# Side-chain swaps at the interface of a nanobody and a DUF488 family protein

The target is a DUF488 family protein from the Terrabacteria group: MTSTQVRVQRVYDTRRADGGARVLVDRVWPRGISKKDLHLDDWNSDVAPSSGLRKWYGHDPGKFAEFRRRYHAELREPNARQALERLLDQARDGVLVLLTATKDVEHSHAAVLADLLQR

The starting binder is a 123-residue nanobody: EVQLVESGGGLVQPGGSLRLSCAASGFFFILYDLSWVRQAPGKGLEWIGTITLEGDTYYNPSLKSLVTISRDNSKNTLYLQMNSLRAEDTATYYCAASPDNDDPSDLSALLYWGQGTTVTVSS

The predicted pose of the binder on its target:
Amino acid sequence: MTSTQVRVQRVYDTRRADGGARVLVDRVWPRGISKKDLHLDDWNSDVAPSSGLRKWYGHDPGKFAEFRRRYHAELREPNARQALERLLDQARDGVLVLLTATKDVEHSHAAVLADLLQR
Amino acid sequence: EVQLVESGGGLVQPGGSLRLSCAASGFFFILYDLSWVRQAPGKGLEWIGTITLEGDTYYNPSLKSLVTISRDNSKNTLYLQMNSLRAEDTATYYCAASPDNDDPSDLSALLYWGQGTTVTVSS
């Protein structure tokens, strides 16, 4: 596999990408969406940031660089290894769509994951 | 088991160029900063440069015009391109990996090390 296409999409965005695996990467199920309405191939909650990190971040764009650094550290921990390995395999198999409820997608953990998986 | 294996060393004439490779295994390559360090005979370790997990590069100012560091995450491989080589570039060249940190030149932060590959610059 020499090329990877990883995209980030909000769960509330109704547009569908052609093909590929759709993986929810939030720790908690999105409010207001039933499982039948969300076309999901996998729910990888263990790859999401810890509750403590998420609360500290508070979706403050001014903290994004430090959030990324702390999130990378969490991803290096053994309890995240299987979850990240599963994402790497999914990205290698074709197009991967990371789904998140986060409003500011560009400053989300999903954006951090997409950047890691594409690079 | 974590491994870093350098290759591409050898004898090169002054003015020549050489590309070193470092193959990594046993850890998630994409989560680490990667560095090149060299040690000339009888000398201490000299930091050459670091490429971060995001792809940003930082170089020893003394070497910046002579070297280029790159990484290929799909092959878990780190590269060092060296140009305009001179006798003082004769050394053992090591690759190393670290978590991301504030000071890429801090050799004490380097966690995993390769065995080194020897470059000899001689006419």

The site is a largely helical surface where target leucines L75, L84, L88 and L116 lie among H72, E85 and several arginines. In the binder's CDR1, F28 rests on target R81, L84, E85 and L88, I30 on L116, and Y32 on R76. Binder L31 sits against target H72, L75, R76 and L116, and its backbone hydrogen-bonds to R76. In CDR2, L53 touches target H72 and E54 forms a salt bridge with R68. Framework N73 meets the target's loop residue R119, while D100 in CDR3 pairs with target R76.

Numbering is sequential along each chain and follows no antibody scheme. All structures and binding effects here come from computation, not measurement. Each mutant is built on and compared with the working design, the best so far, which is initially the starting binder.

## I30V/L31G

I30V/L31G makes predicted binding much weaker, and the nanobody can no longer be placed reliably. Valine shortens the side chain lying on target L116, while glycine removes the one spanning H72, L75, R76 and L116. Lost nonpolar packing is a plausible cause, although the swaps cannot be separated.

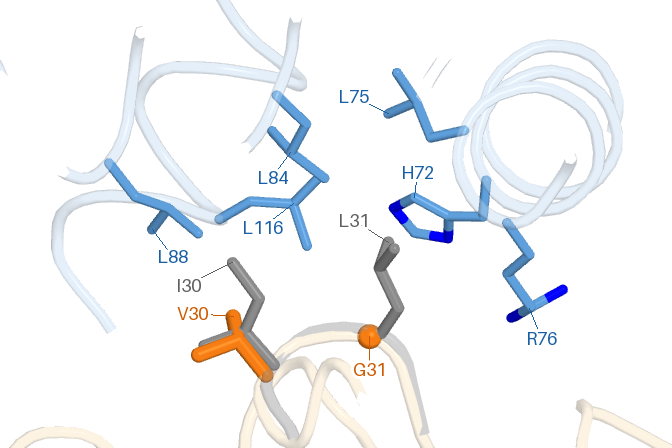
I30V/L31G is overlaid on the earlier pose near target H72, L75, R76 and L116, with old side chains gray, new ones orange and target residues blue. Here and below, any dashes link polar atoms that lie close in one sampled model; the description keeps to bonds found in a majority of the models.

## F28N/L53Y

The computed verdict on F28N/L53Y is greatly reduced binding, with no convincing complex. Asparagine replaces the ring that covered target L84 and L88, and tyrosine adds bulk beside target H72. Either the lost cover or crowding could be responsible.

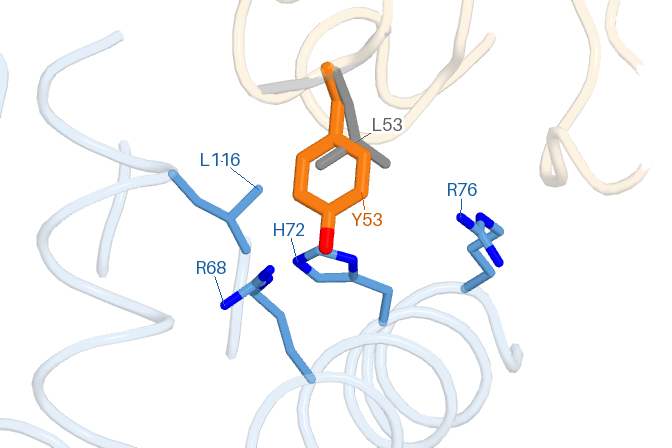
L53Y is overlaid on the earlier pose beside target R68, H72, R76 and L116.

## L31W/P99I

The modelled outcome of L31W/P99I for target engagement is a large loss, and no dependable binding mode emerges. Tryptophan may be too large for the space leucine fills between target H72, L75 and R76. Binder P99 only grazes R76, but replacing proline could also reshape CDR3.

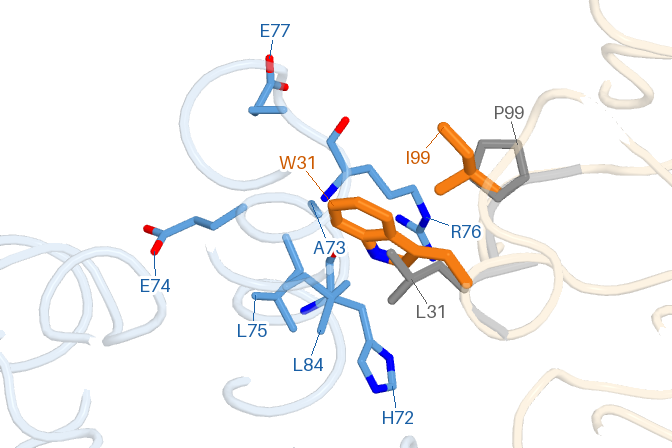
L31W/P99I is superimposed on the earlier pose near target H72, L75, R76 and L84.

## L31W/E54T

With L31W/E54T, the nanobody is expected to bind far more loosely, and its position is unresolved. Threonine cannot keep the salt bridge from binder E54 to target R68. A second loss involving tryptophan also suggests limited room at binder position 31, though neither mutant isolates that swap.

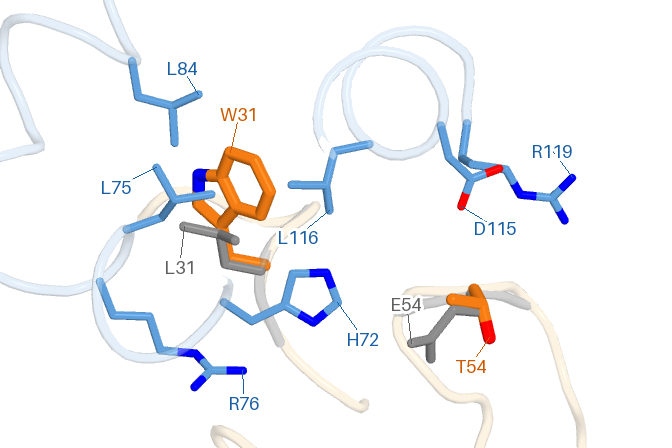
L31W/E54T is overlaid on the earlier pose near target H72, R76, L116 and R119.

## I30R/E54R

The bottom line on I30R/E54R is much poorer predicted binding, without a credible docked arrangement. One arginine replaces a nonpolar contact with target L116, and the other reverses the charge facing R68. Repulsion from this arginine-rich surface is a reasonable inference.

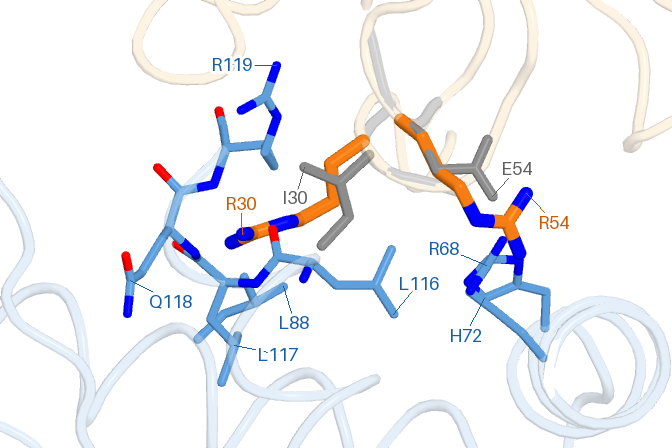
I30R/E54R is laid over the earlier pose beside target R68, L116 and R119.

## F28T/D100E

F28T/D100E is predicted to favor complex formation and becomes the working design. Threonine gives up the ring's broad packing but hydrogen-bonds to target E85. Glutamate, one methylene longer than aspartate, keeps the salt bridge to target R76 and adds a hydrogen bond to H72. Binder N73 also gains a backbone hydrogen bond to target R92. The gain belongs to the pair, since neither swap is tested alone.

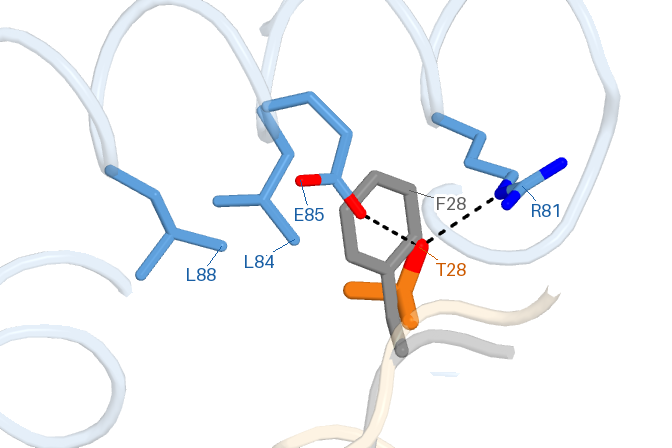
F28T is shown against target R81, L84, E85 and L88.

## E54F/E100T

E54F/E100T makes modelled binding much weaker and leaves no trustworthy complex. The swaps remove the carboxylates paired with target R68 and R76, and giving up both salt bridges probably costs more than the new side chains return.

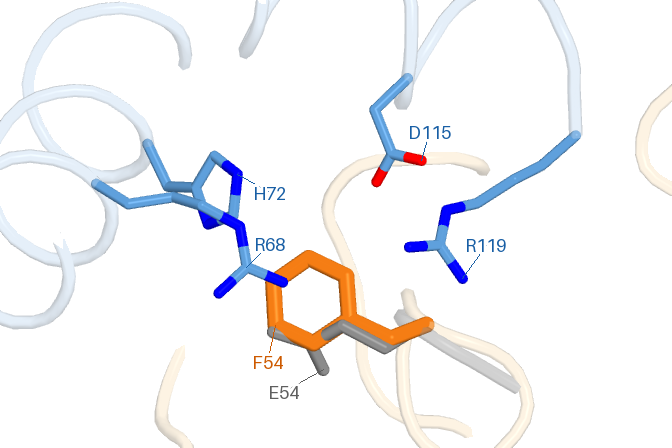
E54F is superimposed on the earlier pose near target R68, H72, D115 and R119.

## E54Y

The verdict on E54Y is improved predicted binding, and the swap is carried forward. Tyrosine exchanges the salt bridge with target R68 for a hydrogen bond, adds packing against H72, and preserves both the packing and the backbone hydrogen bond at R119. This lone swap shows that the position needs no negative charge in the model. A ring with a polar tip appears to suit the neighboring histidine and arginines better.

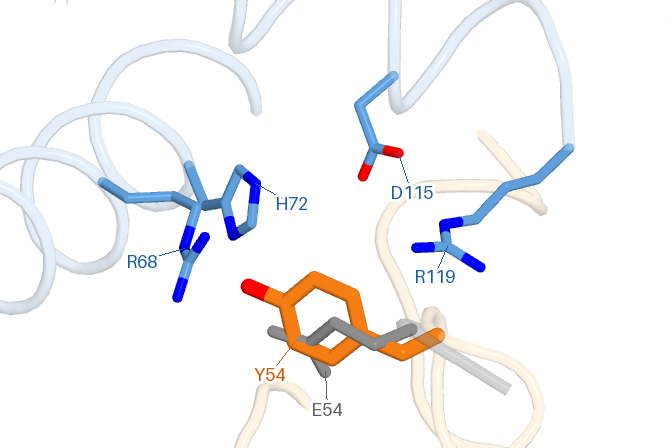
E54Y is shown among target R68, H72, D115 and R119.

## Y54F/D102K

For Y54F/D102K, the computed outcome is a large loss of engagement. Phenylalanine still lies against target H72 and R119, but without the hydroxyl it only packs against R68. Binder N73 also loses its bond to target R92. Binder position 102 makes no lasting contact before or after, yet lysine adds positive charge to a binder facing a basic site, so both swaps may contribute.

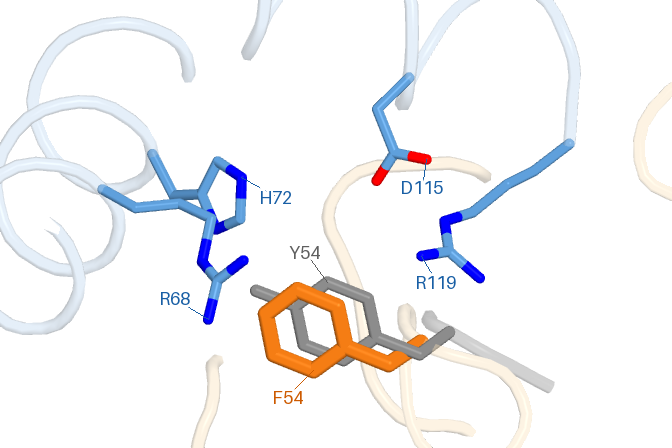
Y54F is shown beside target R68, H72 and R119.

## L31Y/Y54E

The L31Y/Y54E mutant is expected to bind far more loosely, and no reliable placement is found. Restoring glutamate gives up the favorable ring against target H72. Because E54 is compatible with a defined complex in earlier designs, crowding by Y31 near target L75 and L84 is the likelier source of disruption.

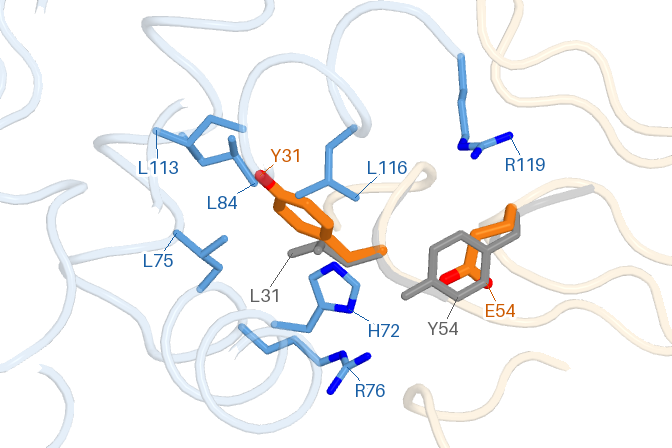
L31Y/Y54E is overlaid on the earlier pose near target H72, L75, L84 and R119.

## Y54E/P99W

Y54E/P99W comes out with much poorer predicted binding. Glutamate regains the salt bridge to target R68 but sits near the like-charged D115. Tryptophan packs against target R76, while binder Y32 loses that contact and binder L31 loses target H72. The added bulk may displace existing packing more than it supplements it.

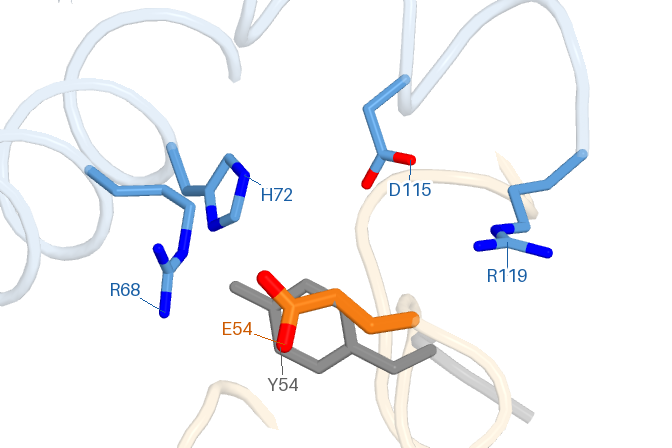
Y54E is shown with target R68, H72, D115 and R119.

## Y32D/E100W

Y32D/E100W is predicted to strongly disfavor complex formation, and the binding geometry becomes uncertain. Both original residues engage target R76, Y32 through packing and E100 through a salt bridge. The new aspartate apparently cannot make up for removing them together.

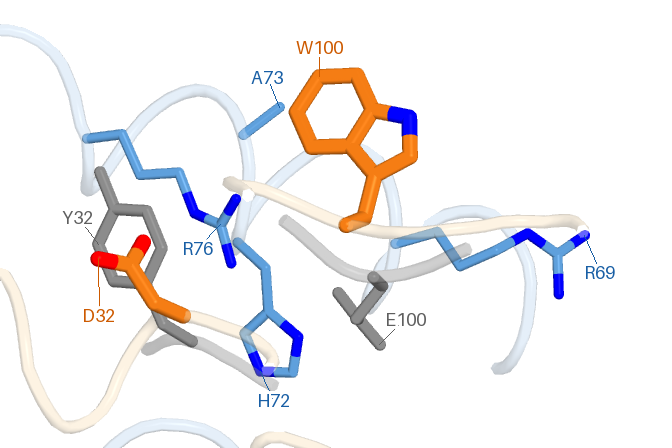
Y32D/E100W is shown near target R69, H72 and R76.

## L53Y/E100D

L53Y/E100D makes computed binding much weaker, with no well-defined complex. Binder L53 now only brushes target H72, L116 and R119, but light contact need not mean room for a ring. Aspartate shortens the reach toward H72, yet is accommodated in the starting binder. Suspicion therefore falls mainly on tyrosine, which also accompanies the loss in F28N/L53Y.

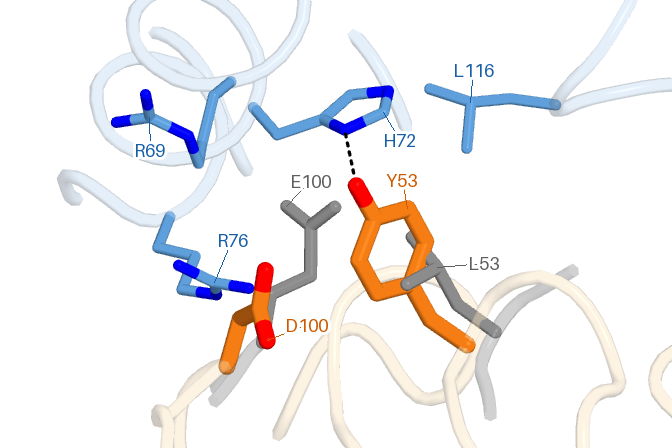
L53Y/E100D is shown near target H72, R76 and L116.

## Y54V/E100D

The modelled verdict on Y54V/E100D is reduced binding, a milder loss than the preceding one. Valine keeps the backbone hydrogen bond to target R119 but lacks tyrosine's packing and its bond to R68, and binder L31 loses contact with target H72. Aspartate still bonds to target H72 and R76, though it no longer packs against the histidine. These surviving polar links may limit the damage.

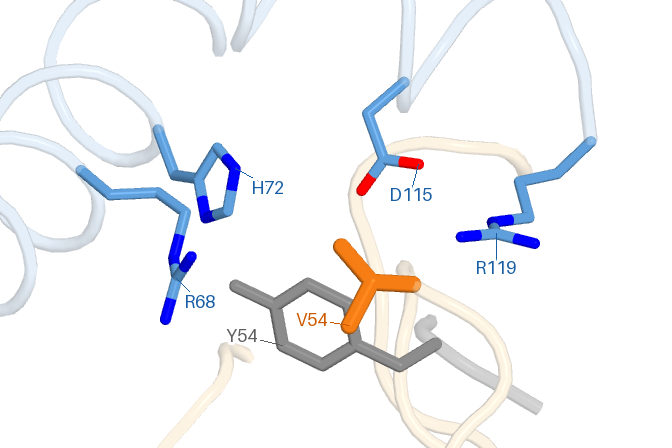
Y54V is shown facing target R68, H72 and R119.

## L53Q/P99E

The predicted outcome of L53Q/P99E is a large loss of engagement, despite new contacts. Glutamine packs against and hydrogen-bonds to target R119, binder I30 gains a backbone bond to the same residue, and E99 touches target R76 without forming a salt bridge. Meanwhile, binder Y54 and N73 lose their backbone bonds to target R119 and R92, respectively, and E100 stops packing against target H72. The new interactions seem to replace more valuable ones.

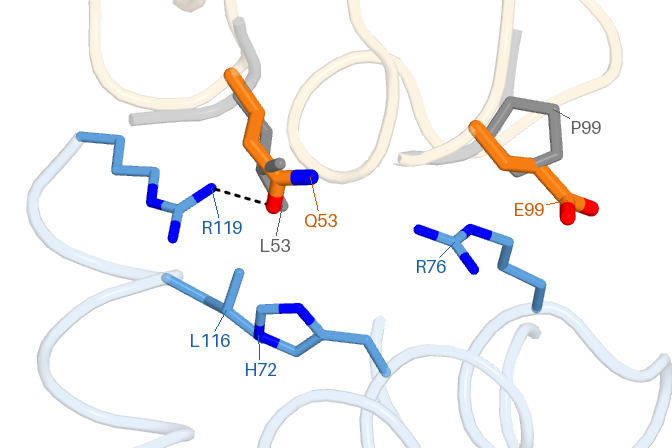
L53Q/P99E is shown with target H72, R76, L116 and R119.

## L53I/Y54W

With L53I/Y54W, the nanobody is expected to bind far more loosely. Isoleucine remains at the margin of the interface. Tryptophan lies against target R68, H72 and R119 but makes no hydrogen bond to R68, and binder E100 loses its packing against H72. As with phenylalanine, a ring alone seems insufficient, although these modest contact changes do not fully explain so large a loss.

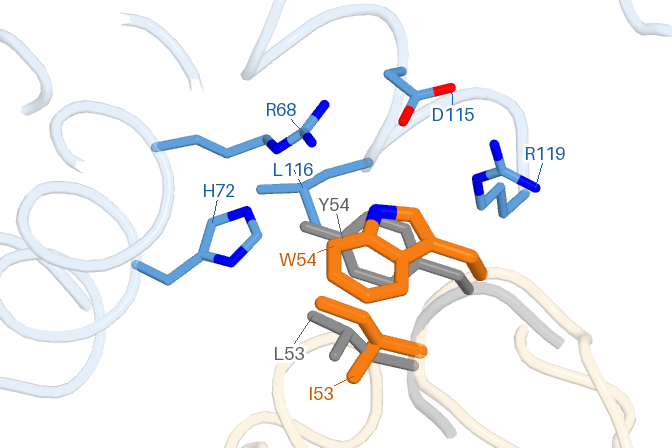
L53I/Y54W is shown beside target R68, H72, L116 and R119.

## E100W/D102W

The bottom line on E100W/D102W is much poorer computed binding, with no dependable fit to the target. Binder D102 has no persistent partner, so losing the bonds from E100 to target H72 and R76 is the more direct explanation. Two bulky rings could also distort CDR3.

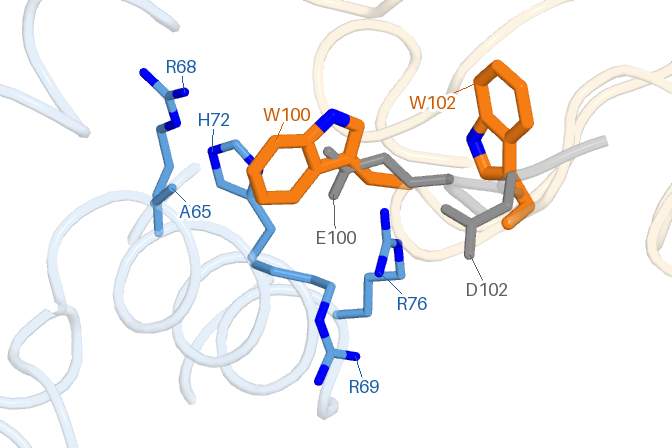
E100W/D102W is shown near target R68, R69, H72 and R76.

## T28I/L31I

T28I/L31I is predicted to favor complex formation, and both swaps are kept. Binder I28 trades the hydrogen bond to target E85 for packing against R81, L84 and E85. Binder I31 leaves target H72 but retains L75, R76, L84 and L116, along with the backbone bond to R76. Between them, I30 gains contact with target L117. CDR1 appears to fit the leucine patch better, though neither swap can be credited alone.

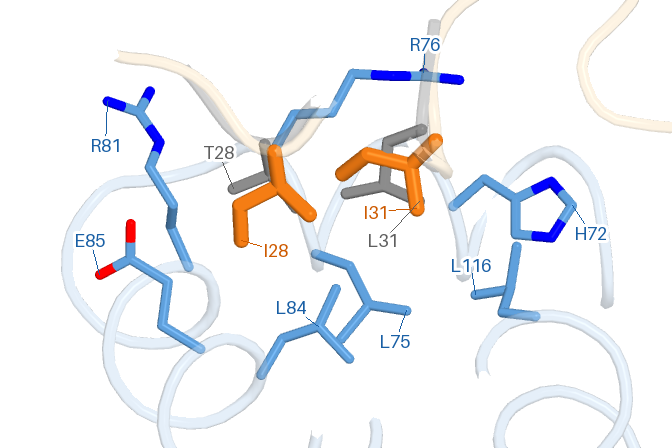
T28I/L31I is shown against target L75, R76, R81, L84, E85 and L116.

## The design carrying F28I/L31I/E54Y/D100E

The best design overall has this sequence: EVQLVESGGGLVQPGGSLRLSCAASGFIFIIYDLSWVRQAPGKGLEWIGTITLYGDTYYNPSLKSLVTISRDNSKNTLYLQMNSLRAEDTATYYCAASPENDDPSDLSALLYWGQGTTVTVSS

Its predicted binding is far better than that of the starting nanobody, and its interface is modelled with moderate confidence.

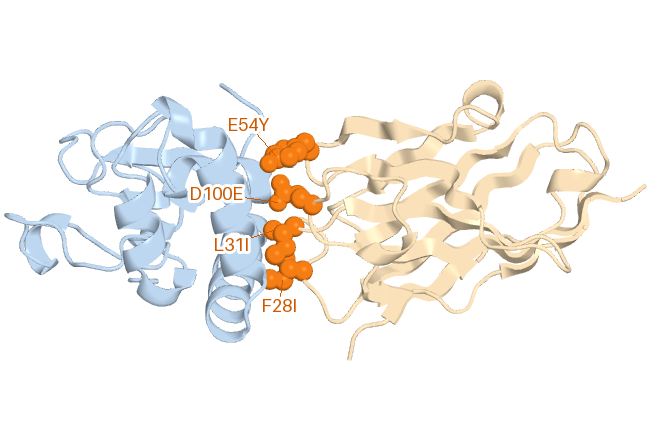
The whole final complex shows the target in pale blue, the binder in pale orange and the F28I/L31I/E54Y/D100E side chains as orange spheres.

## What the target wants from a binder

The predictions favor medium-sized aliphatic side chains in CDR1, with isoleucines at binder positions 28, 30 and 31 covering the target's leucine patch. Position 28 seems tolerant, since threonine also features in an improved design. Position 31 accepts leucine or isoleucine, whereas every mutant with glycine or an aromatic residue there fares much worse.

Around that patch, the models favor side chains that combine packing with polar bonds. Tyrosine at binder position 54, which bonds to target R68 and packs against H72 and R119, is the only preference supported by a lone swap. Position 100 is best served by an acid, preferably glutamate, linking target R76 and H72. Binder Y32 and N73 complete the interface at target R76, R92 and R119.

The predictions argue against tyrosine at binder position 53, replacing P99, removing the acid at position 100 and adding positive charge. These cautions rest on paired swaps and are correspondingly less certain. They also discourage new contacts that come at the expense of the existing network around target H72, R76 and R119.